# Nanobody swaps against a fungal peptidase A2 domain protein

Target, a peptidase A2 domain-containing protein from Glomeromycetes: MKSFSCKINKVPVTVILDSGANCNVIGDEVVNGVGLKIDDTSDTEIYNPSKFDILGVIREIEISILSQGPKWKQVKITDIFVSNQSQLKFVLVLGQPWFQENAMKVDFPNKTLTLLDGTNISLVIGPGIPPPTQLNQ

Starting nanobody (VHH): QVQLVESGGGLVRPGGSLRLSCAASGSIFGVKVMGWYRQAPGKQRELVARILDDGDIEYADSVKGRFTISRDNAKNAVYLQMNSLKPEDTAVYYCNAVIDGEIITFYWGQGTQVTVSS

This is the structural model for those sequences.
Amino acid sequence: MKSFSCKINKVPVTVILDSGANCNVIGDEVVNGVGLKIDDTSDTEIYNPSKFDILGVIREIEISILSQGPKWKQVKITDIFVSNQSQLKFVLVLGQPWFQENAMKVDFPNKTLTLLDGTNISLVIGPGIPPPTQLNQ
Amino acid sequence: QVQLVESGGGLVRPGGSLRLSCAASGSIFGVKVMGWYRQAPGKQRELVARILDDGDIEYADSVKGRFTISRDNAKNAVYLQMNSLKPEDTAVYYCNAVIDGEIITFYWGQGTQVTVSS
């Protein structure tokens, strides 16, 4: 499991990198704890690829990541599904849509995520929290 | 492993004051943020006030100038002094703590009711 720390609304949040996940997911405890508002999508058909129930969608958030420089990097995440699954309640999961737009590589020996603009982010690698794609069981 | 216990809620007339207290118990290393949120019936939980990890304090616009948050790091406690209370402040008030452990986790108290009415 690959993770790093970010800030959302100046509050620390754990980010899980899961390139196998088909969507971005945020736990409801994070939404409540940082003060995010779930977007009103009552008139919008929402495809939920995760096969588990969602509480709603947040269309866009901005996160702040401390790069290896060190330098704060602002990154936008779009189309984030809100989950109350117990394994996800405290995390932001960045899935395949985010990787396709933002990631150049993950360097496992050096524990580094490199973004397309060359920004390097230090990773924590461990057994940690299971990927969300395993939660539809 | 962390429990948050709120106290100090109650019934008060408009213009009155209340002081909320929240104490954390358990293994409480790595506390980054402590604060107060509130939830009125039929509404989402909203920020009232919080003290961030750099010491900065944030207030909701609706409470600025009336509410004051403070923190006692030795007791791992947070307080909310609520002055000039209005009926619109009626809600369940929740204590929150953000703790940096193996992962960053969010803890909530059980809530304490504040009712402002004639």

The site combined a largely stranded stretch of the target, N9 to T14, with the helix from E29 to V34 and nearby loop residues, including F90. The nanobody met it with CDR2, CDR3 and framework residues Y37 and W108. Numbering is sequential along each chain and follows no antibody scheme.

All structures, and all verdicts on whether a swap helped, hurt or left binding alone, came from computation rather than measurement. Every swap was in the nanobody, and each candidate was built on and compared with the current lead, initially the starting design.

## 1. K32N/D53Y

K32 in CDR1 grazed target P12, and D53 in CDR2 formed a salt bridge with target K7. The candidate was predicted to bind far worse and was dropped. It could not be placed reliably on the target. Losing the charge pair may have mattered, but the effects of the two swaps could not be separated.

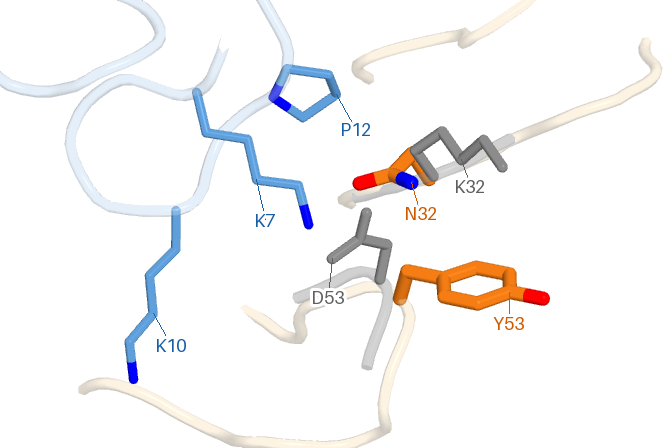
K32N/D53Y with target K7, K10 and P12, showing old side chains in gray, new ones in orange and target residues in blue. Here and below, any dashes link polar atoms that lie close in one sampled model; only those that persist from model to model count as bonds in the text.

## 2. L52F/I104K

L52 in CDR2 rested against target K10. I104 in CDR3 lay against target P12 and V13 and made a backbone hydrogen bond to T14. The pair was predicted to impair binding severely, and no dependable complex emerged. A charged lysine would plausibly suit the nonpolar P12/V13 surface poorly, though it was not tested alone.

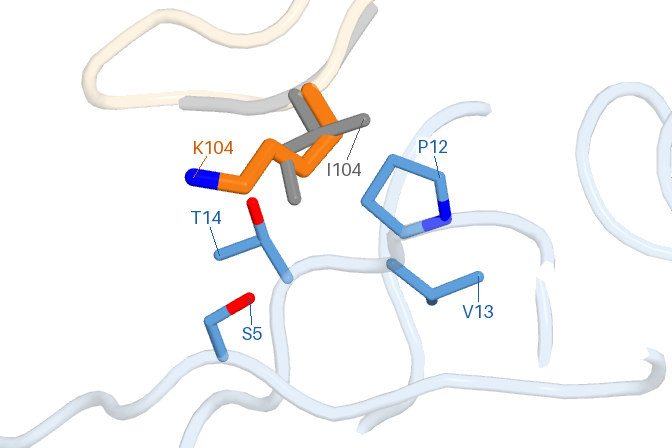
I104K with target S5, P12, V13 and T14.

## 3. I104V

This swap trimmed one carbon from the isoleucine beside target P12, V13 and T14. Predicted binding was about the same, and the current lead stayed. V104 kept both the packing and the backbone hydrogen bond. Valine is also hydrophobic, β-branched and comfortable in an extended chain, which probably let it stand in.

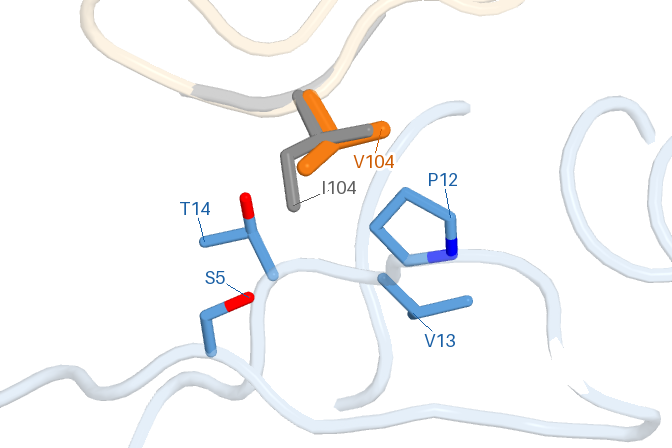
I104V with target S5, P12, V13 and T14.

## 4. I103T/F106Y

In CDR3, I103 touched target T14 and I129, while F106 sat among target V11, V30, G33, V34 and F90. The candidate was predicted to bind worse and was set aside. Its pose was uncertain. Each swap brought a hydroxyl to a packing position, and burying either without a hydrogen-bond partner could have been costly.

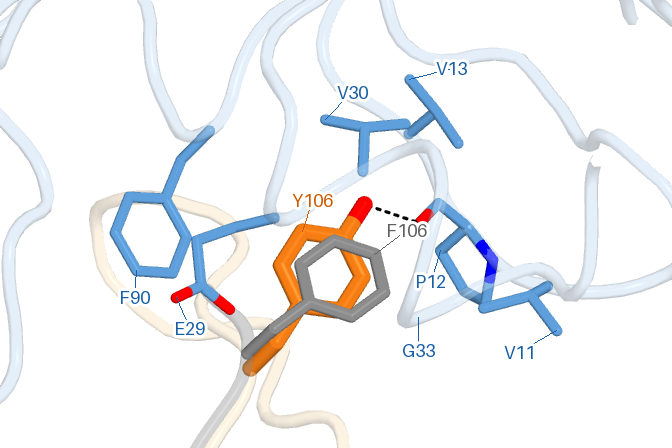
F106Y with target V11, P12, V13, E29, V30, G33 and F90.

## 5. R50Y/D53S

Both positions were in CDR2, where R50 hydrogen-bonded to the backbone of target N9 and D53 paired with target K7. Together the swaps were predicted to impair binding greatly, leaving no trustworthy pose. Tyrosine lacks arginine's flexible reach and serine cannot form a salt bridge, so either loss might have contributed.

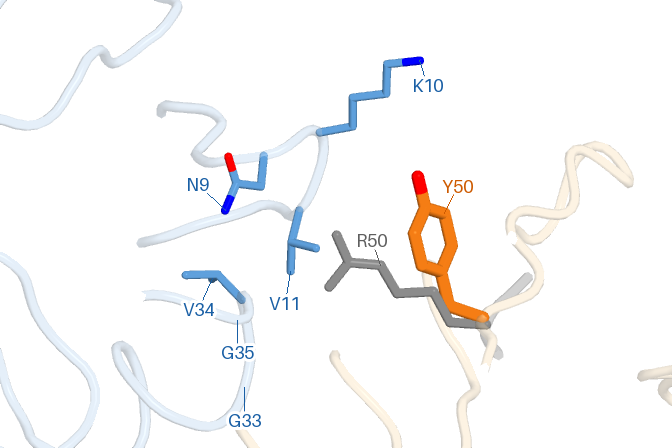
R50Y, laid onto the earlier design's pose, with target N9, K10, V11, G33, V34 and G35.

## 6. L52K/F106S

L52 leaned on target K10, and F106 filled the hydrophobic patch between target V11, the helix and F90. This candidate was predicted to bind much worse. With no settled pose, the cause could only be inferred: K52 would put like charges together, and serine would leave the patch largely uncovered.

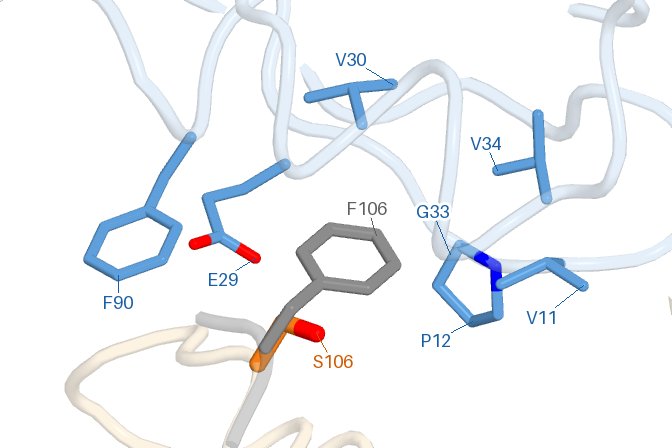
F106S, laid onto the earlier design's pose, with target V11, P12, E29, V30, G33, V34 and F90.

## 7. I104T/F106L

I104 covered target P12 and V13, and F106 the adjoining patch around V30 and F90. The swaps were predicted to impair binding heavily, and the binding mode was left unresolved. Threonine keeps the branching but adds polarity, while leucine stays hydrophobic but lacks a flat ring. Either could have loosened the CDR3 packing.

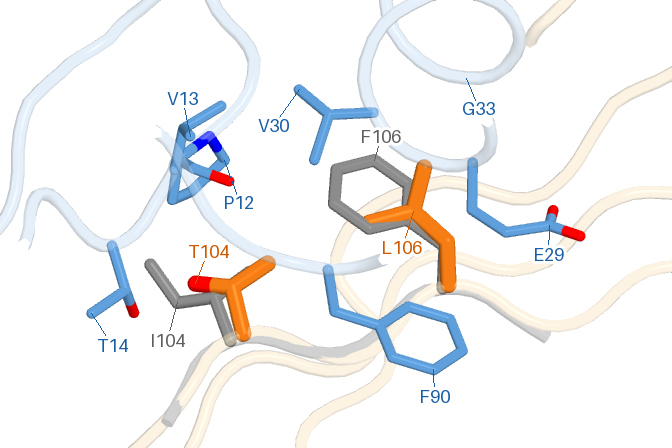
F106L and I104T with target P12, V13, T14, E29, V30, G33 and F90.

## 8. D100E

D100 in CDR3 had no persistent contact with the target. Lengthening it to glutamate was predicted to improve binding, and this candidate became the current lead. E100 made no persistent contact either, so the contacts did not explain the gain. An effect on loop conformation was one possibility.

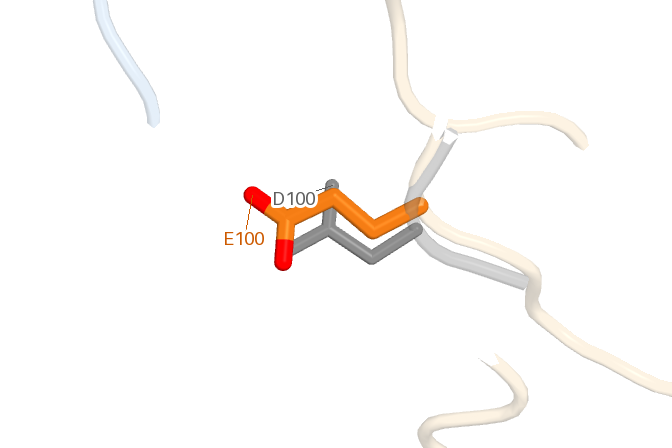
D100E, with no target residue near enough to be drawn.

## 9. R50Q/F106W

R50 reached the backbone of target N9, and F106 occupied the patch beside the target helix. The candidate was predicted to bind far worse than the current lead and had no credible placement. Tryptophan may have been too bulky, or glutamine too short to replace arginine.

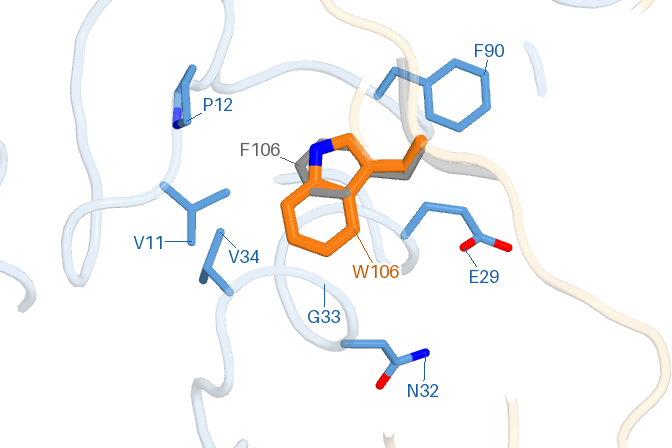
F106W, laid onto the earlier design's pose, with target V11, P12, E29, N32, G33, V34 and F90.

## 10. L52F

Here only the leucine against target K10 was changed. Predicted binding was essentially unchanged, and the swap was not kept. F52 touched target V11 as well as K10. Nanobody K32 settled against target P12 and nanobody D56 formed a salt bridge with target K10, while the bridge from D53 to target K7 disappeared. These gains and losses may have cancelled. The tolerated ring also pointed to I104K as the likelier problem in candidate 2.

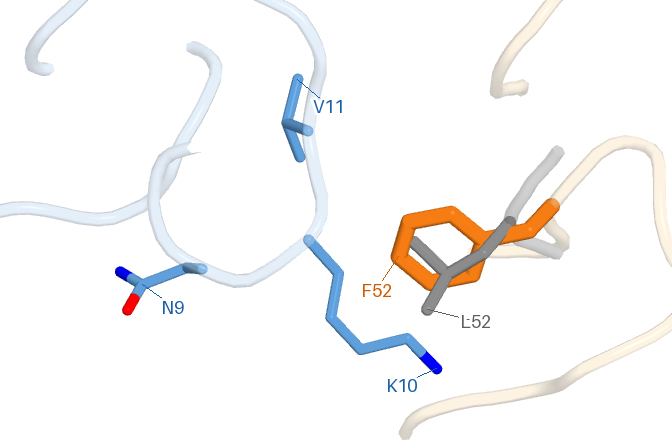
L52F with target N9, K10 and V11.

## 11. F106S

This swap alone removed the ring that contacted target V11, V30, G33, V34 and F90. It was predicted to impair binding drastically, and no reliable pose remained. A small polar side chain presumably could not fill this hydrophobic patch. The result suggested that F106S could have accounted for candidate 6 without any help from L52K.

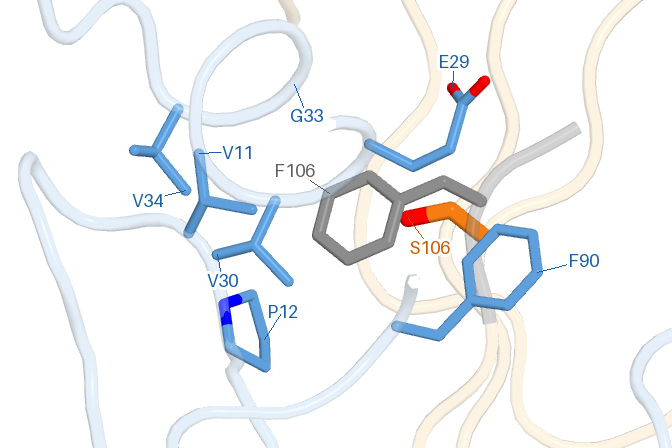
F106S with target V11, P12, E29, V30, G33, V34 and F90.

## 12. D53L/F106L

D53 supplied the salt bridge to target K7, and F106 the packing against the helix and F90. The candidate was predicted to bind much worse, with its position on the target undetermined. Candidate 10 had lost that bridge without a net penalty, which cast more suspicion on F106L, although D53L could have done other harm.

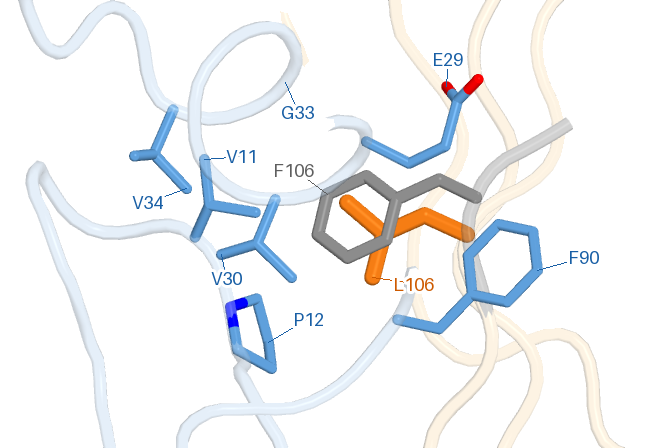
F106L with target V11, P12, E29, V30, G33, V34 and F90.

## 13. L52F/I104V

L52 contacted target K10, while I104 ran along target P12, V13 and T14. The combination was predicted to bind better and became the current lead, retaining E100.

F52 spanned target K10 and V11, and V104 preserved the isoleucine's contacts. As in candidate 10, nanobody K32 met target P12, and the D56 salt bridge to target K10 replaced the one from D53 to target K7. In addition, nanobody V98 now touched target P12. Each swap had been neutral alone, though I104V was tested before D100E, so together they may have allowed a closer fit around the strand.

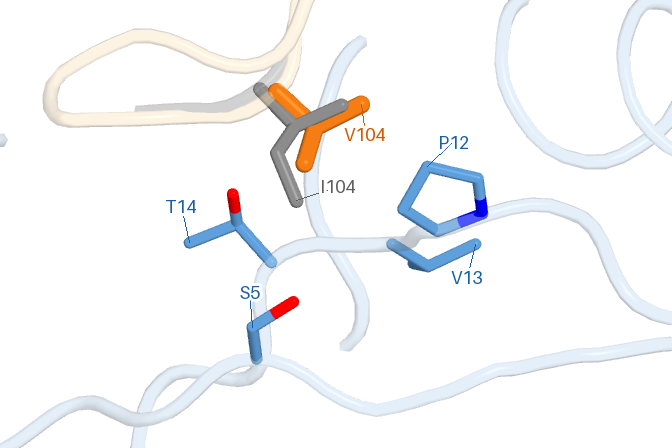
I104V with target S5, P12, V13 and T14.

## 14. I103V/F106Q

I103 lay against target T14 and I129, and F106 against the valine-rich patch. These swaps were predicted to impair binding sharply and were discarded. No convincing complex was obtained. A polar amide in place of the ring seemed the likelier cause, given candidate 11, but I103V was not isolated.

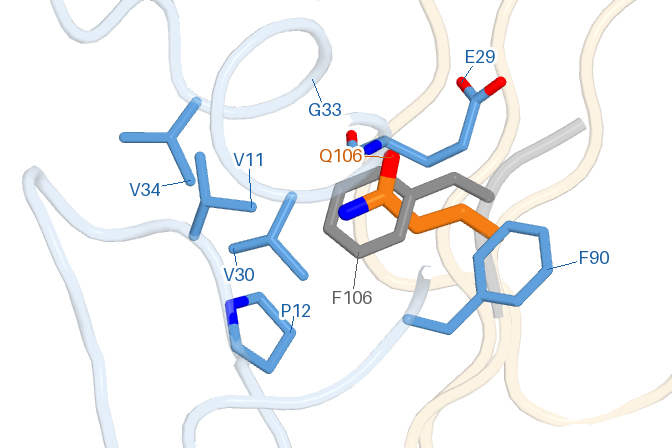
F106Q with target V11, P12, E29, V30, G33, V34 and F90.

## 15. E58Q/E102M

E58 in CDR2 only brushed target K10, and E102 in CDR3 had no lasting target contact. The pair was predicted to improve binding and became the current lead. Q58 hydrogen-bonded to the backbone of target N9, while M102 still made no lasting contact. Unlike a carboxylate, an amide can donate to a backbone carbonyl, which may explain the gain, but neither swap was tested separately.

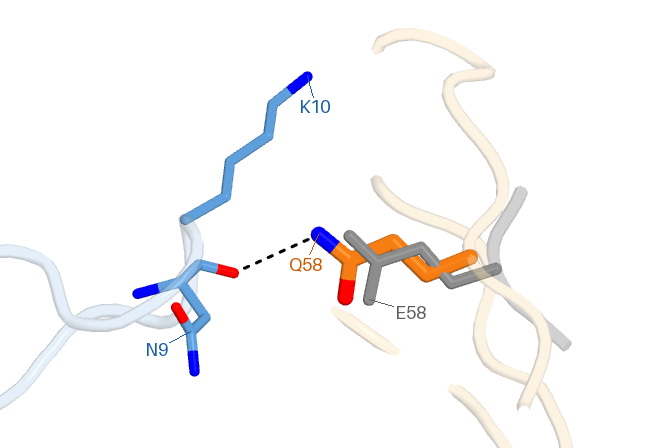
E58Q with target N9 and K10.

## The best design

Candidate 15 was best overall, carrying L52F, E58Q, D100E, E102M and I104V. It was predicted to bind far better than the start, with a confidently modelled interface.

Final nanobody: QVQLVESGGGLVRPGGSLRLSCAASGSIFGVKVMGWYRQAPGKQRELVARIFDDGDIQYADSVKGRFTISRDNAKNAVYLQMNSLKPEDTAVYYCNAVIEGMIVTFYWGQGTQVTVSS

In this model, nanobody R50 hydrogen-bonded to the backbone of target V34 instead of N9. Nanobody E100 reached target S5, Q44 bonded to the backbone of target L36, and D54 joined D56 in pairing with target K10.

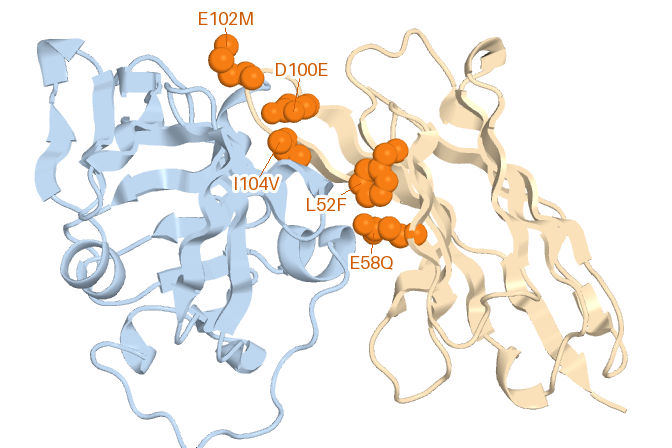
The final complex, with the target in pale blue, the nanobody in pale orange and side chains that differ from the start as orange spheres.

## What the predictions favor

The predictions favored a hydrophobic CDR3 lying along the target strand and against the helix. The clearest preference was phenylalanine at nanobody 106, facing target V30, G33 and F90. Every candidate that replaced it was predicted to bind worse, though only serine was tested alone. Nanobody 104 suited valine or isoleucine over target P12 and V13, with its backbone bonded to T14. Nanobody V98, I103 and T105 completed this surface, while framework Y37 and W108 held the helix and were never varied.

In CDR2, the favored arrangement was F52 over target K10 and V11, acidic D54 and D56 beside K10, and hydrogen bonds to the target backbone from R50 and Q58. The salt bridge to target K7 appeared dispensable. Glutamate was favored at nanobody 100, for reasons that remained unclear.

The main thing to avoid was replacing F106. Polar or charged residues at nanobody 104, and substitutions at K32, R50, D53 or I103, also accompanied predicted losses, but only in paired swaps, so those warnings were less certain.